User: The target is a DNA-binding protein from Parabacteroides: MTLENRMYSPLEVLDIAEQYAESKSKRLITETVRTTLRTIGVLKPTMNRSEAEREAGSRRKVANALRDGSLRCVKKGRNVIINRDDFESWLKENEFN
The starting design is an 88-residue minibinder: PNFSKKEIKQEQQIFIGLKQILFKYMVSKEAEKEFKKIDKNFKEFIKLAKAGKASDNALDEFYQIIQDIAALIIKSHAEYQALMAKLQ

A model of the two together, with the target as the first chain:
């Protein structure tokens, strides 16, 4: 199976770009992808806990951040709602610490 | 500077994924012509990267290719939305 025959969802593209970016120069590529997806409305302004865990690559880090307040959320009934801008700021700060 | 095999795979996956996003919104021949130029540049980039012959500016070249397809995606999405609005 070749790479050209595989279908990639927008979230898969962003995930691959995030894994690719380990330096400041490569991070510009990831930011370009993220900005593009937001501009065309593919990235929602909010996300749920499962989405945050998937994009962060760690259930424990997200759980700790939600508990200690370093990642803000709003609870609406049974749902946890996380602002995507807050998540992205938190992610950048914690991925390089 | 050489890219690792993992990096080359990721570069391909990123571009292919962005291409698939572009194709969802591409509705003009102008966009198609722009895409073909970008695609050619990416194919040349990846060919050199796989051969271990990437230039000293290779990462900047990849960044430019990604910026180009990103701009085309945004432009194509705007064209698509304008078309959809006319059909309402």
């Amino acid at each position: 199976m070749t790479l050209e025959n595989r279908m990639y969802s927008p979230l898969e593209v962003l995930d691959i770009a995030e894994q690719y970016a380990e330096s400041k120069s490569k991070r510009l590529i990831t930011e370009t992808v993220r900005t593009t997806l937001r501009t065309i409305g593919v990235l929602k302004p909010t996300m749920n806990r499962s989405e945050a865990e998937r994009e962060a690559g760690s259930r424990r880090k997200v759980a700790n951040a939600l508990r200690d307040g370093s990642l803000r959320c709003v609870k609406k009934g049974r749902n946890v709602i996380i602002n995507r801008d807050d998540f992205e700021s938190w992610l950048k700060e914690n991925e390089f610490n | 500077p050489n890219f690792s095999k993992k990096e080359i795979k990721q570069e391909q996956q990123i571009f292919i994924g962005l291409k698939q996003i572009l194709f969802k919104y591409m509705v003009s021949k102008e966009a198609e012509k722009e895409f073909k130029k970008i695609d050619k540049n990416f194919k040349e980039f990846i060919k050199l990267a796989k051969a271990g012959k990437a230039s000293d500016n290779a990462l900047d070249e990849f960044y430019q290719i990604i910026q180009d397809i990103a701009a085309l995606i945004i432009k194509s999405h705007a064209e698509y939305q304008a078309l959809m609005a006319k059909l309402q």
Where do they meet?

Model: The binder's first and third helices lie against a mostly helical, largely hydrophobic target surface that includes Leu3, Ile16, Tyr20, Ile29, Thr36 and Ile40. Every structure here, and every gain, loss or tie, is computed rather than measured. Each step mutates the template, meaning the best binder so far.

User: Binder Ile14 touches target Ile16, Ala17 and Tyr20, and binder Ile74 touches target Thr36 and Thr39. Ile14Asp + Ile74Phe would impair recognition: true?

Model: True, predicted recognition falls sharply, and no reliable pose emerges. Burying a charge or crowding the threonines could each be responsible.

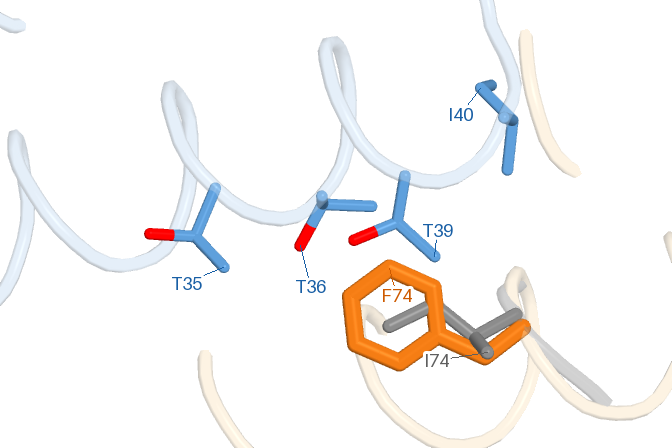
Ile74Phe laid onto the template's pose near target Thr36, Thr39 and Ile40, with the old side chain gray, the new one orange and target residues blue. Dashes in these pictures mark polar contacts in a single prediction; the discussion ignores those that don't recur across predictions.

User: Binder Glu44, in the second helix, has no steady contact, while Ala70 rests on target Thr36. Does Glu44Lys + Ala70Gly disrupt association?

Model: No, predicted association improves, and this becomes the template. Lys44 makes no steady contact either, and Gly70 only grazes Thr36. Glycine may let the helix settle closer, but neither mutation is isolated.

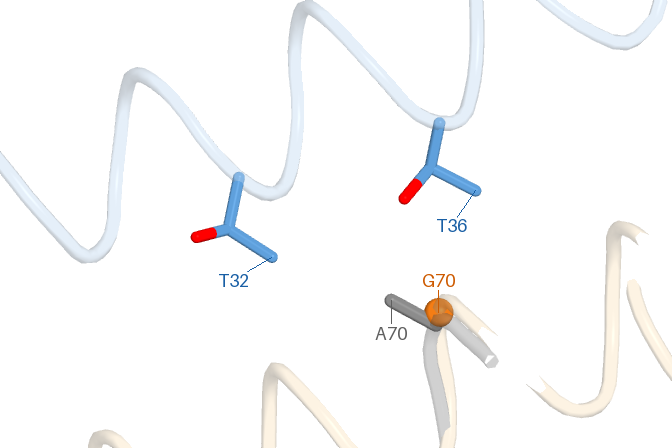
Ala70Gly beside target Thr32 and Thr36.

User: Binder Glu7 touches target Tyr20 and forms a salt bridge with Lys26. Is Glu7Asp favourable?

Model: It is predicted to be neutral, so the template stays. The shorter acid keeps both interactions, though it sits near the target's like-charged Glu22.

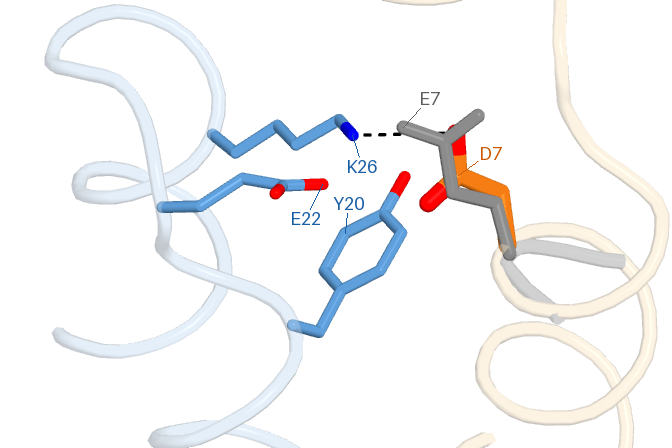
Glu7Asp with target Tyr20, Glu22 and Lys26.

User: Binder Gly17 grazes target Tyr8 and Val13. His77 lies against target Ile40 and hydrogen-bonds to its backbone. Any benefit from Gly17Phe + His77Met?

Model: None. The pair is a large predicted liability, with no dependable pose. Phenylalanine may not fit in glycine's space, and methionine cannot replace histidine's hydrogen bond.

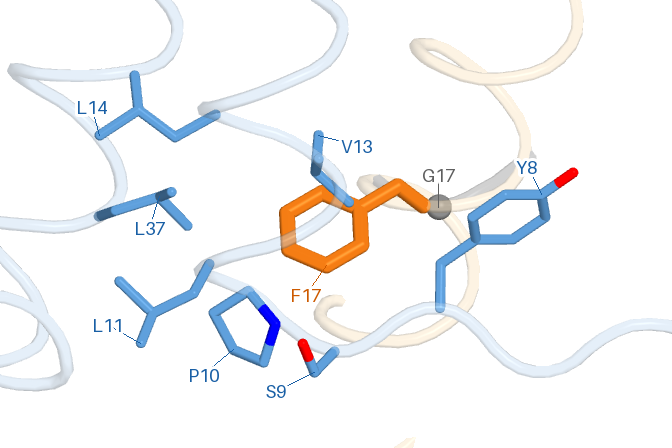
Gly17Phe laid onto the template's pose near target Tyr8, Pro10 and Val13.

User: Binder Glu7 still meets target Tyr20 and Lys26, and Ile21 touches target Pro10. What would you expect from Glu7Tyr + Ile21Pro?

Model: Probably weaker binding. Tyr7 touches Tyr20, Glu22 and Lys26, trading the salt bridge for a hydrogen bond to Glu22. Pro21 leaves Pro10 and just brushes Leu37 and Ile40, while binder Ile14 loses target Ile16. Proline may distort the first helix.

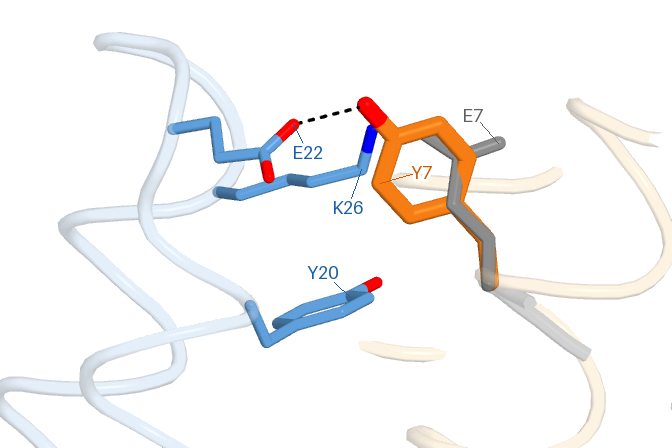
Glu7Tyr with target Tyr20, Glu22 and Lys26.

User: Binder Glu11 touches and hydrogen-bonds to target Tyr20, and Gln12 touches target Leu3. Imagine a version differing only by Glu11Gln + Gln12Arg. How would its affinity compare?

Model: Predicted affinity is lower than the template's. Those interactions all survive, and Arg12 adds a salt bridge with target Glu4, so the contacts don't explain the loss.

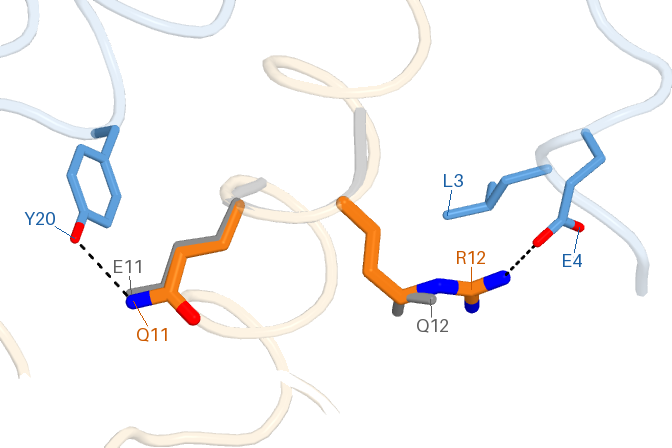
Glu11Gln + Gln12Arg with target Leu3, Glu4 and Tyr20.

User: Binder Ala31, in the second helix, has no steady contact, unlike Glu7 with target Tyr20 and Lys26. Glu7Asp + Ala31Gly would impair recognition: true?

Model: Not true; predicted recognition improves, and both mutations join the template. Asp7 keeps both partners, and Gly31 gains none. Since Glu7Asp alone is neutral, Gly31 or the combination seems responsible, for reasons the contacts don't show.

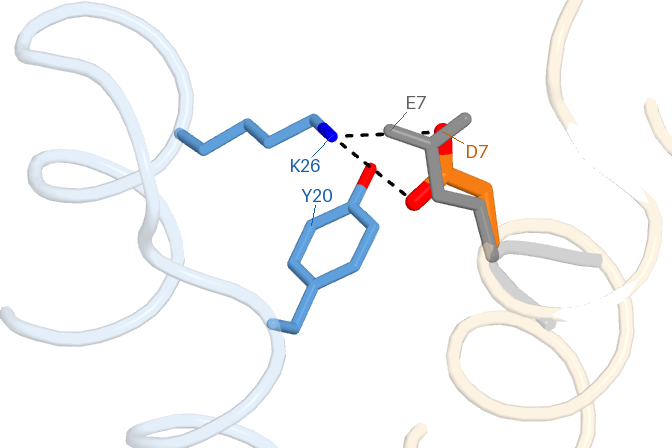
Glu7Asp with target Tyr20 and Lys26.

User: Binder Gln12 touches target Leu3, and Tyr63, in the third helix, touches target Leu28 and Ile29. Does Gln12Met + Tyr63Leu disrupt association?

Model: Yes, severely, in the prediction. Both replacements keep those partners. Binder Gln67 gains target Thr32, but binder Leu59 loses Ile29. Leucine may fill the patch less well than a ring, though Met12 could also be at fault.

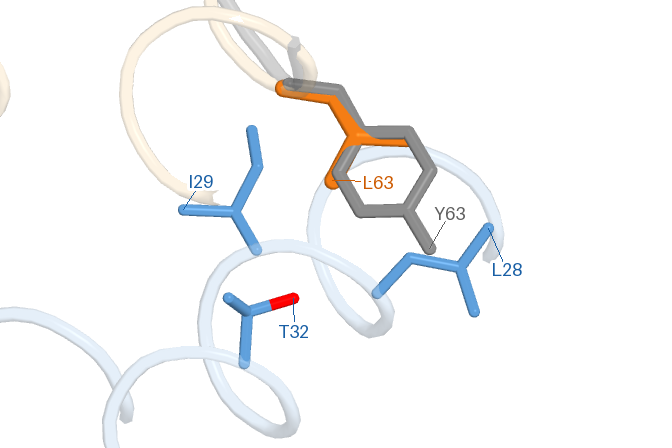
Tyr63Leu with target Leu28, Ile29 and Thr32.

User: Binder Asp56 sits in a loop without steady target contact. Is Asp56Glu favourable?

Model: Neither favourable nor harmful, as modelled, and the template stays. Glu56 keeps the charge and likewise finds no partner.

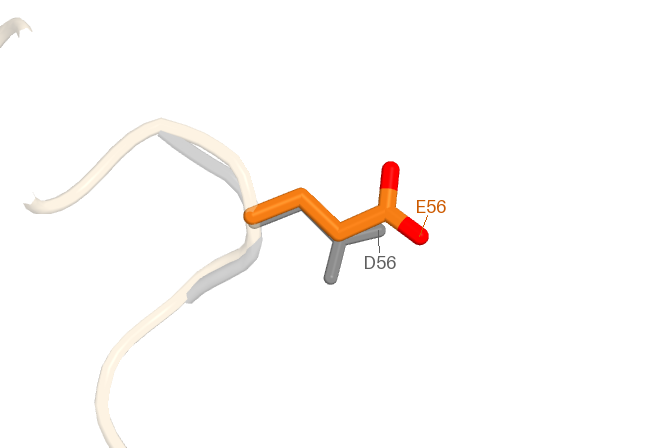
Asp56Glu, with no target residue close enough to draw.

User: Binder Phe62 lies against target Tyr20 and Ile29, and Gln12 against Leu3. Any benefit from Gln12Glu + Phe62Trp?

Model: None; predicted binding worsens. Both keep their partners, and Trp62 adds a hydrogen bond to Tyr20, but binder Leu59 loses target Lys26 and Ile29. The larger ring may displace its neighbour.

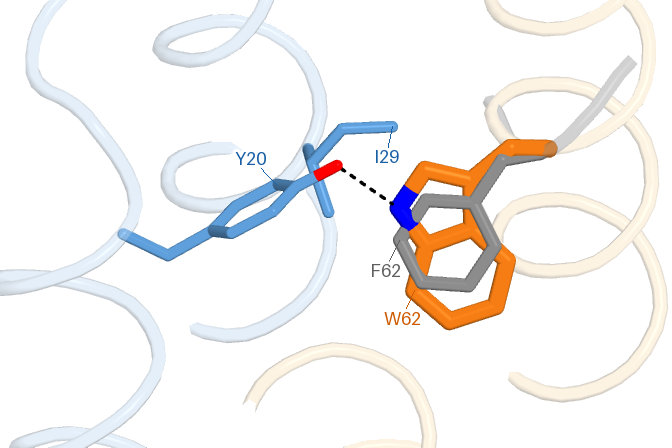
Phe62Trp with target Tyr20 and Ile29.

User: Binder Gln13 nestles among target Leu3, Tyr8 and Ile16. What would you expect from Gln13Trp?

Model: Probably weaker binding. Trp13 keeps Leu3 and Ile16 but loses Tyr8. Binder Asp7 also loses its hold on Tyr20, and binder Lys9 on Leu3, suggesting that the bulk shifts the first helix.

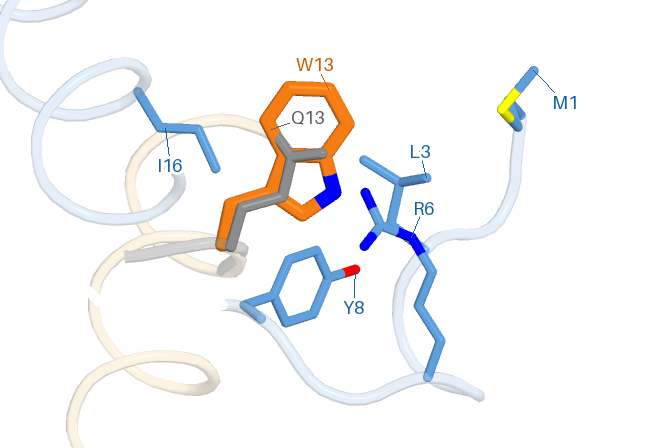
Gln13Trp with target Leu3, Tyr8 and Ile16.

User: Binder Gln12 touches target Leu3, and His77 hydrogen-bonds to the backbone of target Ile40. How would a version with only Gln12Glu + His77Tyr compare?

Model: Its computed affinity is lower. Glu12 has no steady contact here, and Tyr77 touches Ile40 without the hydrogen bond. Either loss could matter.

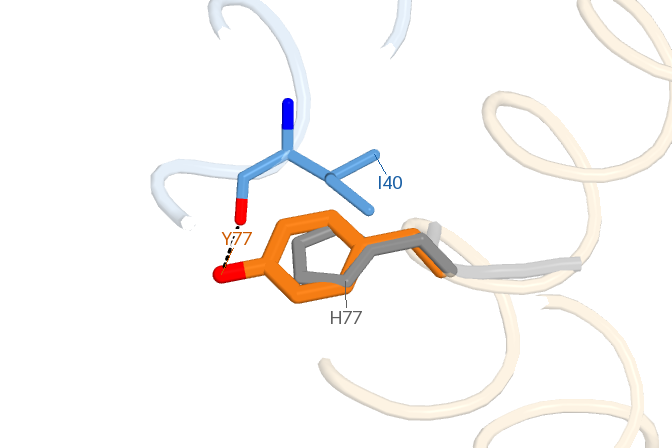
His77Tyr beside target Ile40.

User: Binder Leu18 touches target Val13 and Val33, while Tyr25 grazes target Ile40 and Val42. Leu18Met + Tyr25His would impair recognition: true?

Model: True, according to the prediction. Met18 keeps both valines and adds Thr36, but His25 brushes only Ile40, and binder Leu59 loses target Ile29. Flexible methionine or the smaller, more polar histidine may suit this greasy surface less well.

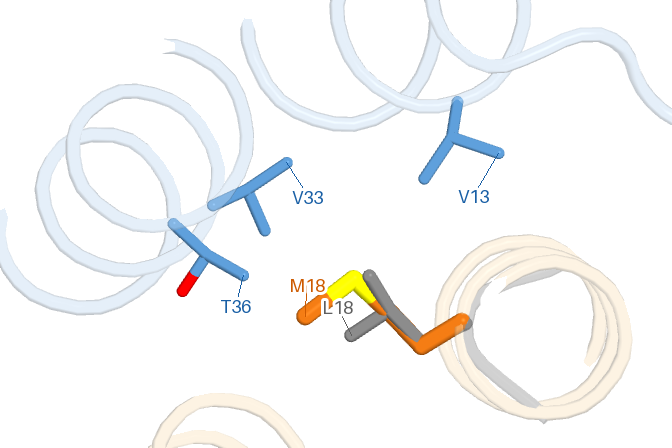
Leu18Met with target Val13, Val33 and Thr36.

User: Binder Ile14 touches target Ile16, Ala17 and Tyr20, and Phe62 touches Tyr20 and Ile29. Does Ile14Phe + Phe62Trp disrupt association?

Model: Yes, predicted association suffers badly. Both keep their partners, Phe14 adds Ile29, and Trp62 hydrogen-bonds to Tyr20. However, binder Leu59 loses target Ser25, Lys26 and Ile29. Two enlarged residues probably overfill the same region.

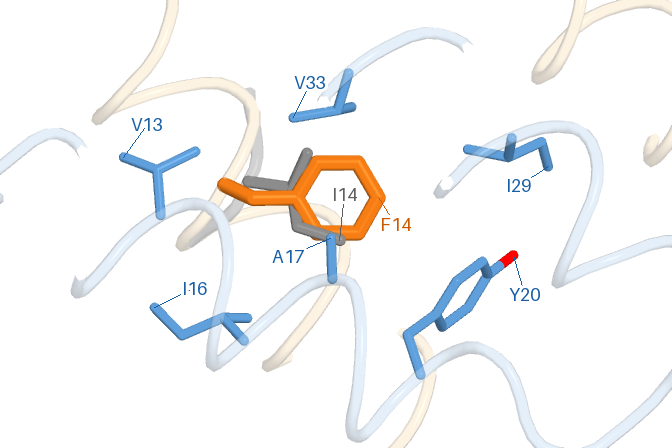
Ile14Phe with target Ile16, Ala17, Tyr20 and Ile29.

User: Binder Tyr63 rests on target Leu28 and Ile29. Is Tyr63Phe favourable?

Model: Yes, it is predicted to help, and it enters the template. Phe63 keeps both partners and adds Lys26. Binder Asp7 leaves Tyr20 and moves its salt bridge from Lys26 to target Lys24, which binder Phe3 now touches too, while binder Leu59 loses Ser25. Dropping the hydroxyl while keeping the ring plausibly suits this hydrophobic patch.

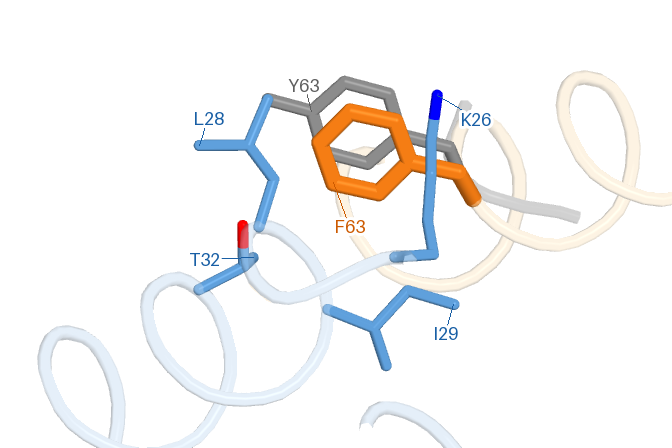
Tyr63Phe with target Lys26, Leu28 and Ile29.

User: Binder Phe3, in a loop, touches target Lys24, and Gly70 grazes target Thr36. Any benefit from Phe3Gln + Gly70Ser?

Model: None; the predicted loss is large. Ser70 touches and hydrogen-bonds to Thr36, and binder Ile66 gains target Ile29, but Gln3 has no steady contact. Binder Asp7 swings from Lys24 back to Lys26, and binder Tyr25 loses Ile40. Losing the ring or adding bulk at 70 could each unseat the binder.

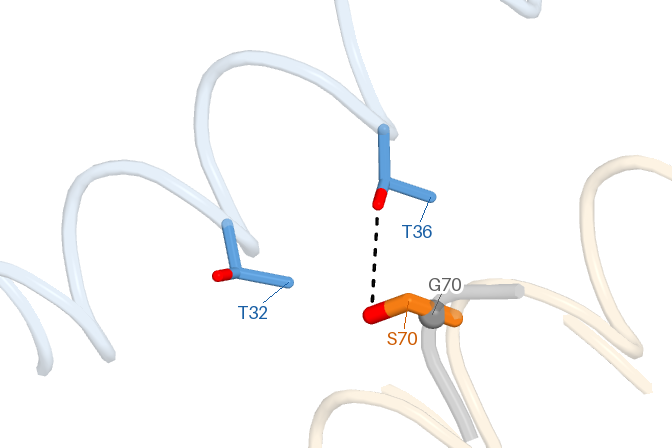
Gly70Ser beside target Thr32 and Thr36.

User: Which design comes out best overall?

Model: The one carrying Glu7Asp + Ala31Gly + Glu44Lys + Tyr63Phe + Ala70Gly, predicted to be far better than the start, with a confidently modelled interface: PNFSKKDIKQEQQIFIGLKQILFKYMVSKEGEKEFKKIDKNFKKFIKLAKAGKASDNALDEFFQIIQDIGALIIKSHAEYQALMAKLQ

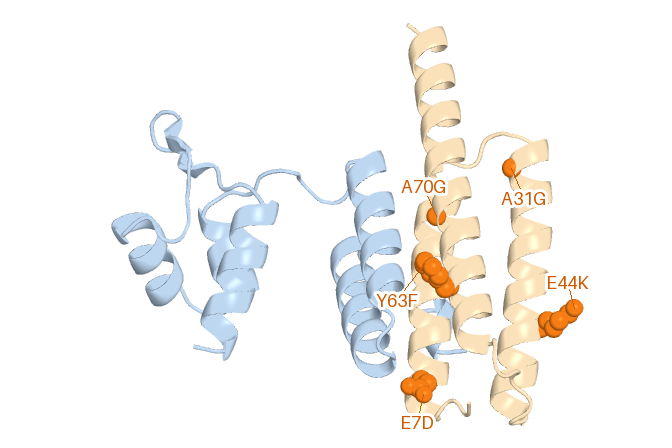
The final complex, with the target pale blue, the binder pale orange and side chains that differ from the start as orange spheres.

User: What does this target want from a binder?

Model: The predictions favour snug hydrophobic packing with a few polar anchors. On the binder's first helix, that means aliphatic Ile14, Leu18 and Ile21 against target Ile16, Val13 and Pro10, and Gln13 beside target Tyr8. Binder Glu11 hydrogen-bonds to target Tyr20, and binder Gln20 to the backbone of target Arg6 and Tyr8. An acid at binder position 7 pairs with a target lysine, with binder Phe3 alongside.

On the third helix, they favour phenylalanines at 62 and 63 over target Ile29, isoleucines at 73 and 74 by target Thr36, and His77 bonding to the backbone of target Ile40. Glycine appears to suit binder positions 17 and 70.

They disfavour tryptophan at binder position 13 and, less certainly because those mutations come in pairs, extra bulk at 14, 17 or 62, charge at 14, proline at 21 and replacing Gln12 or His77. An added hydrogen bond or salt bridge does not guarantee better predicted binding.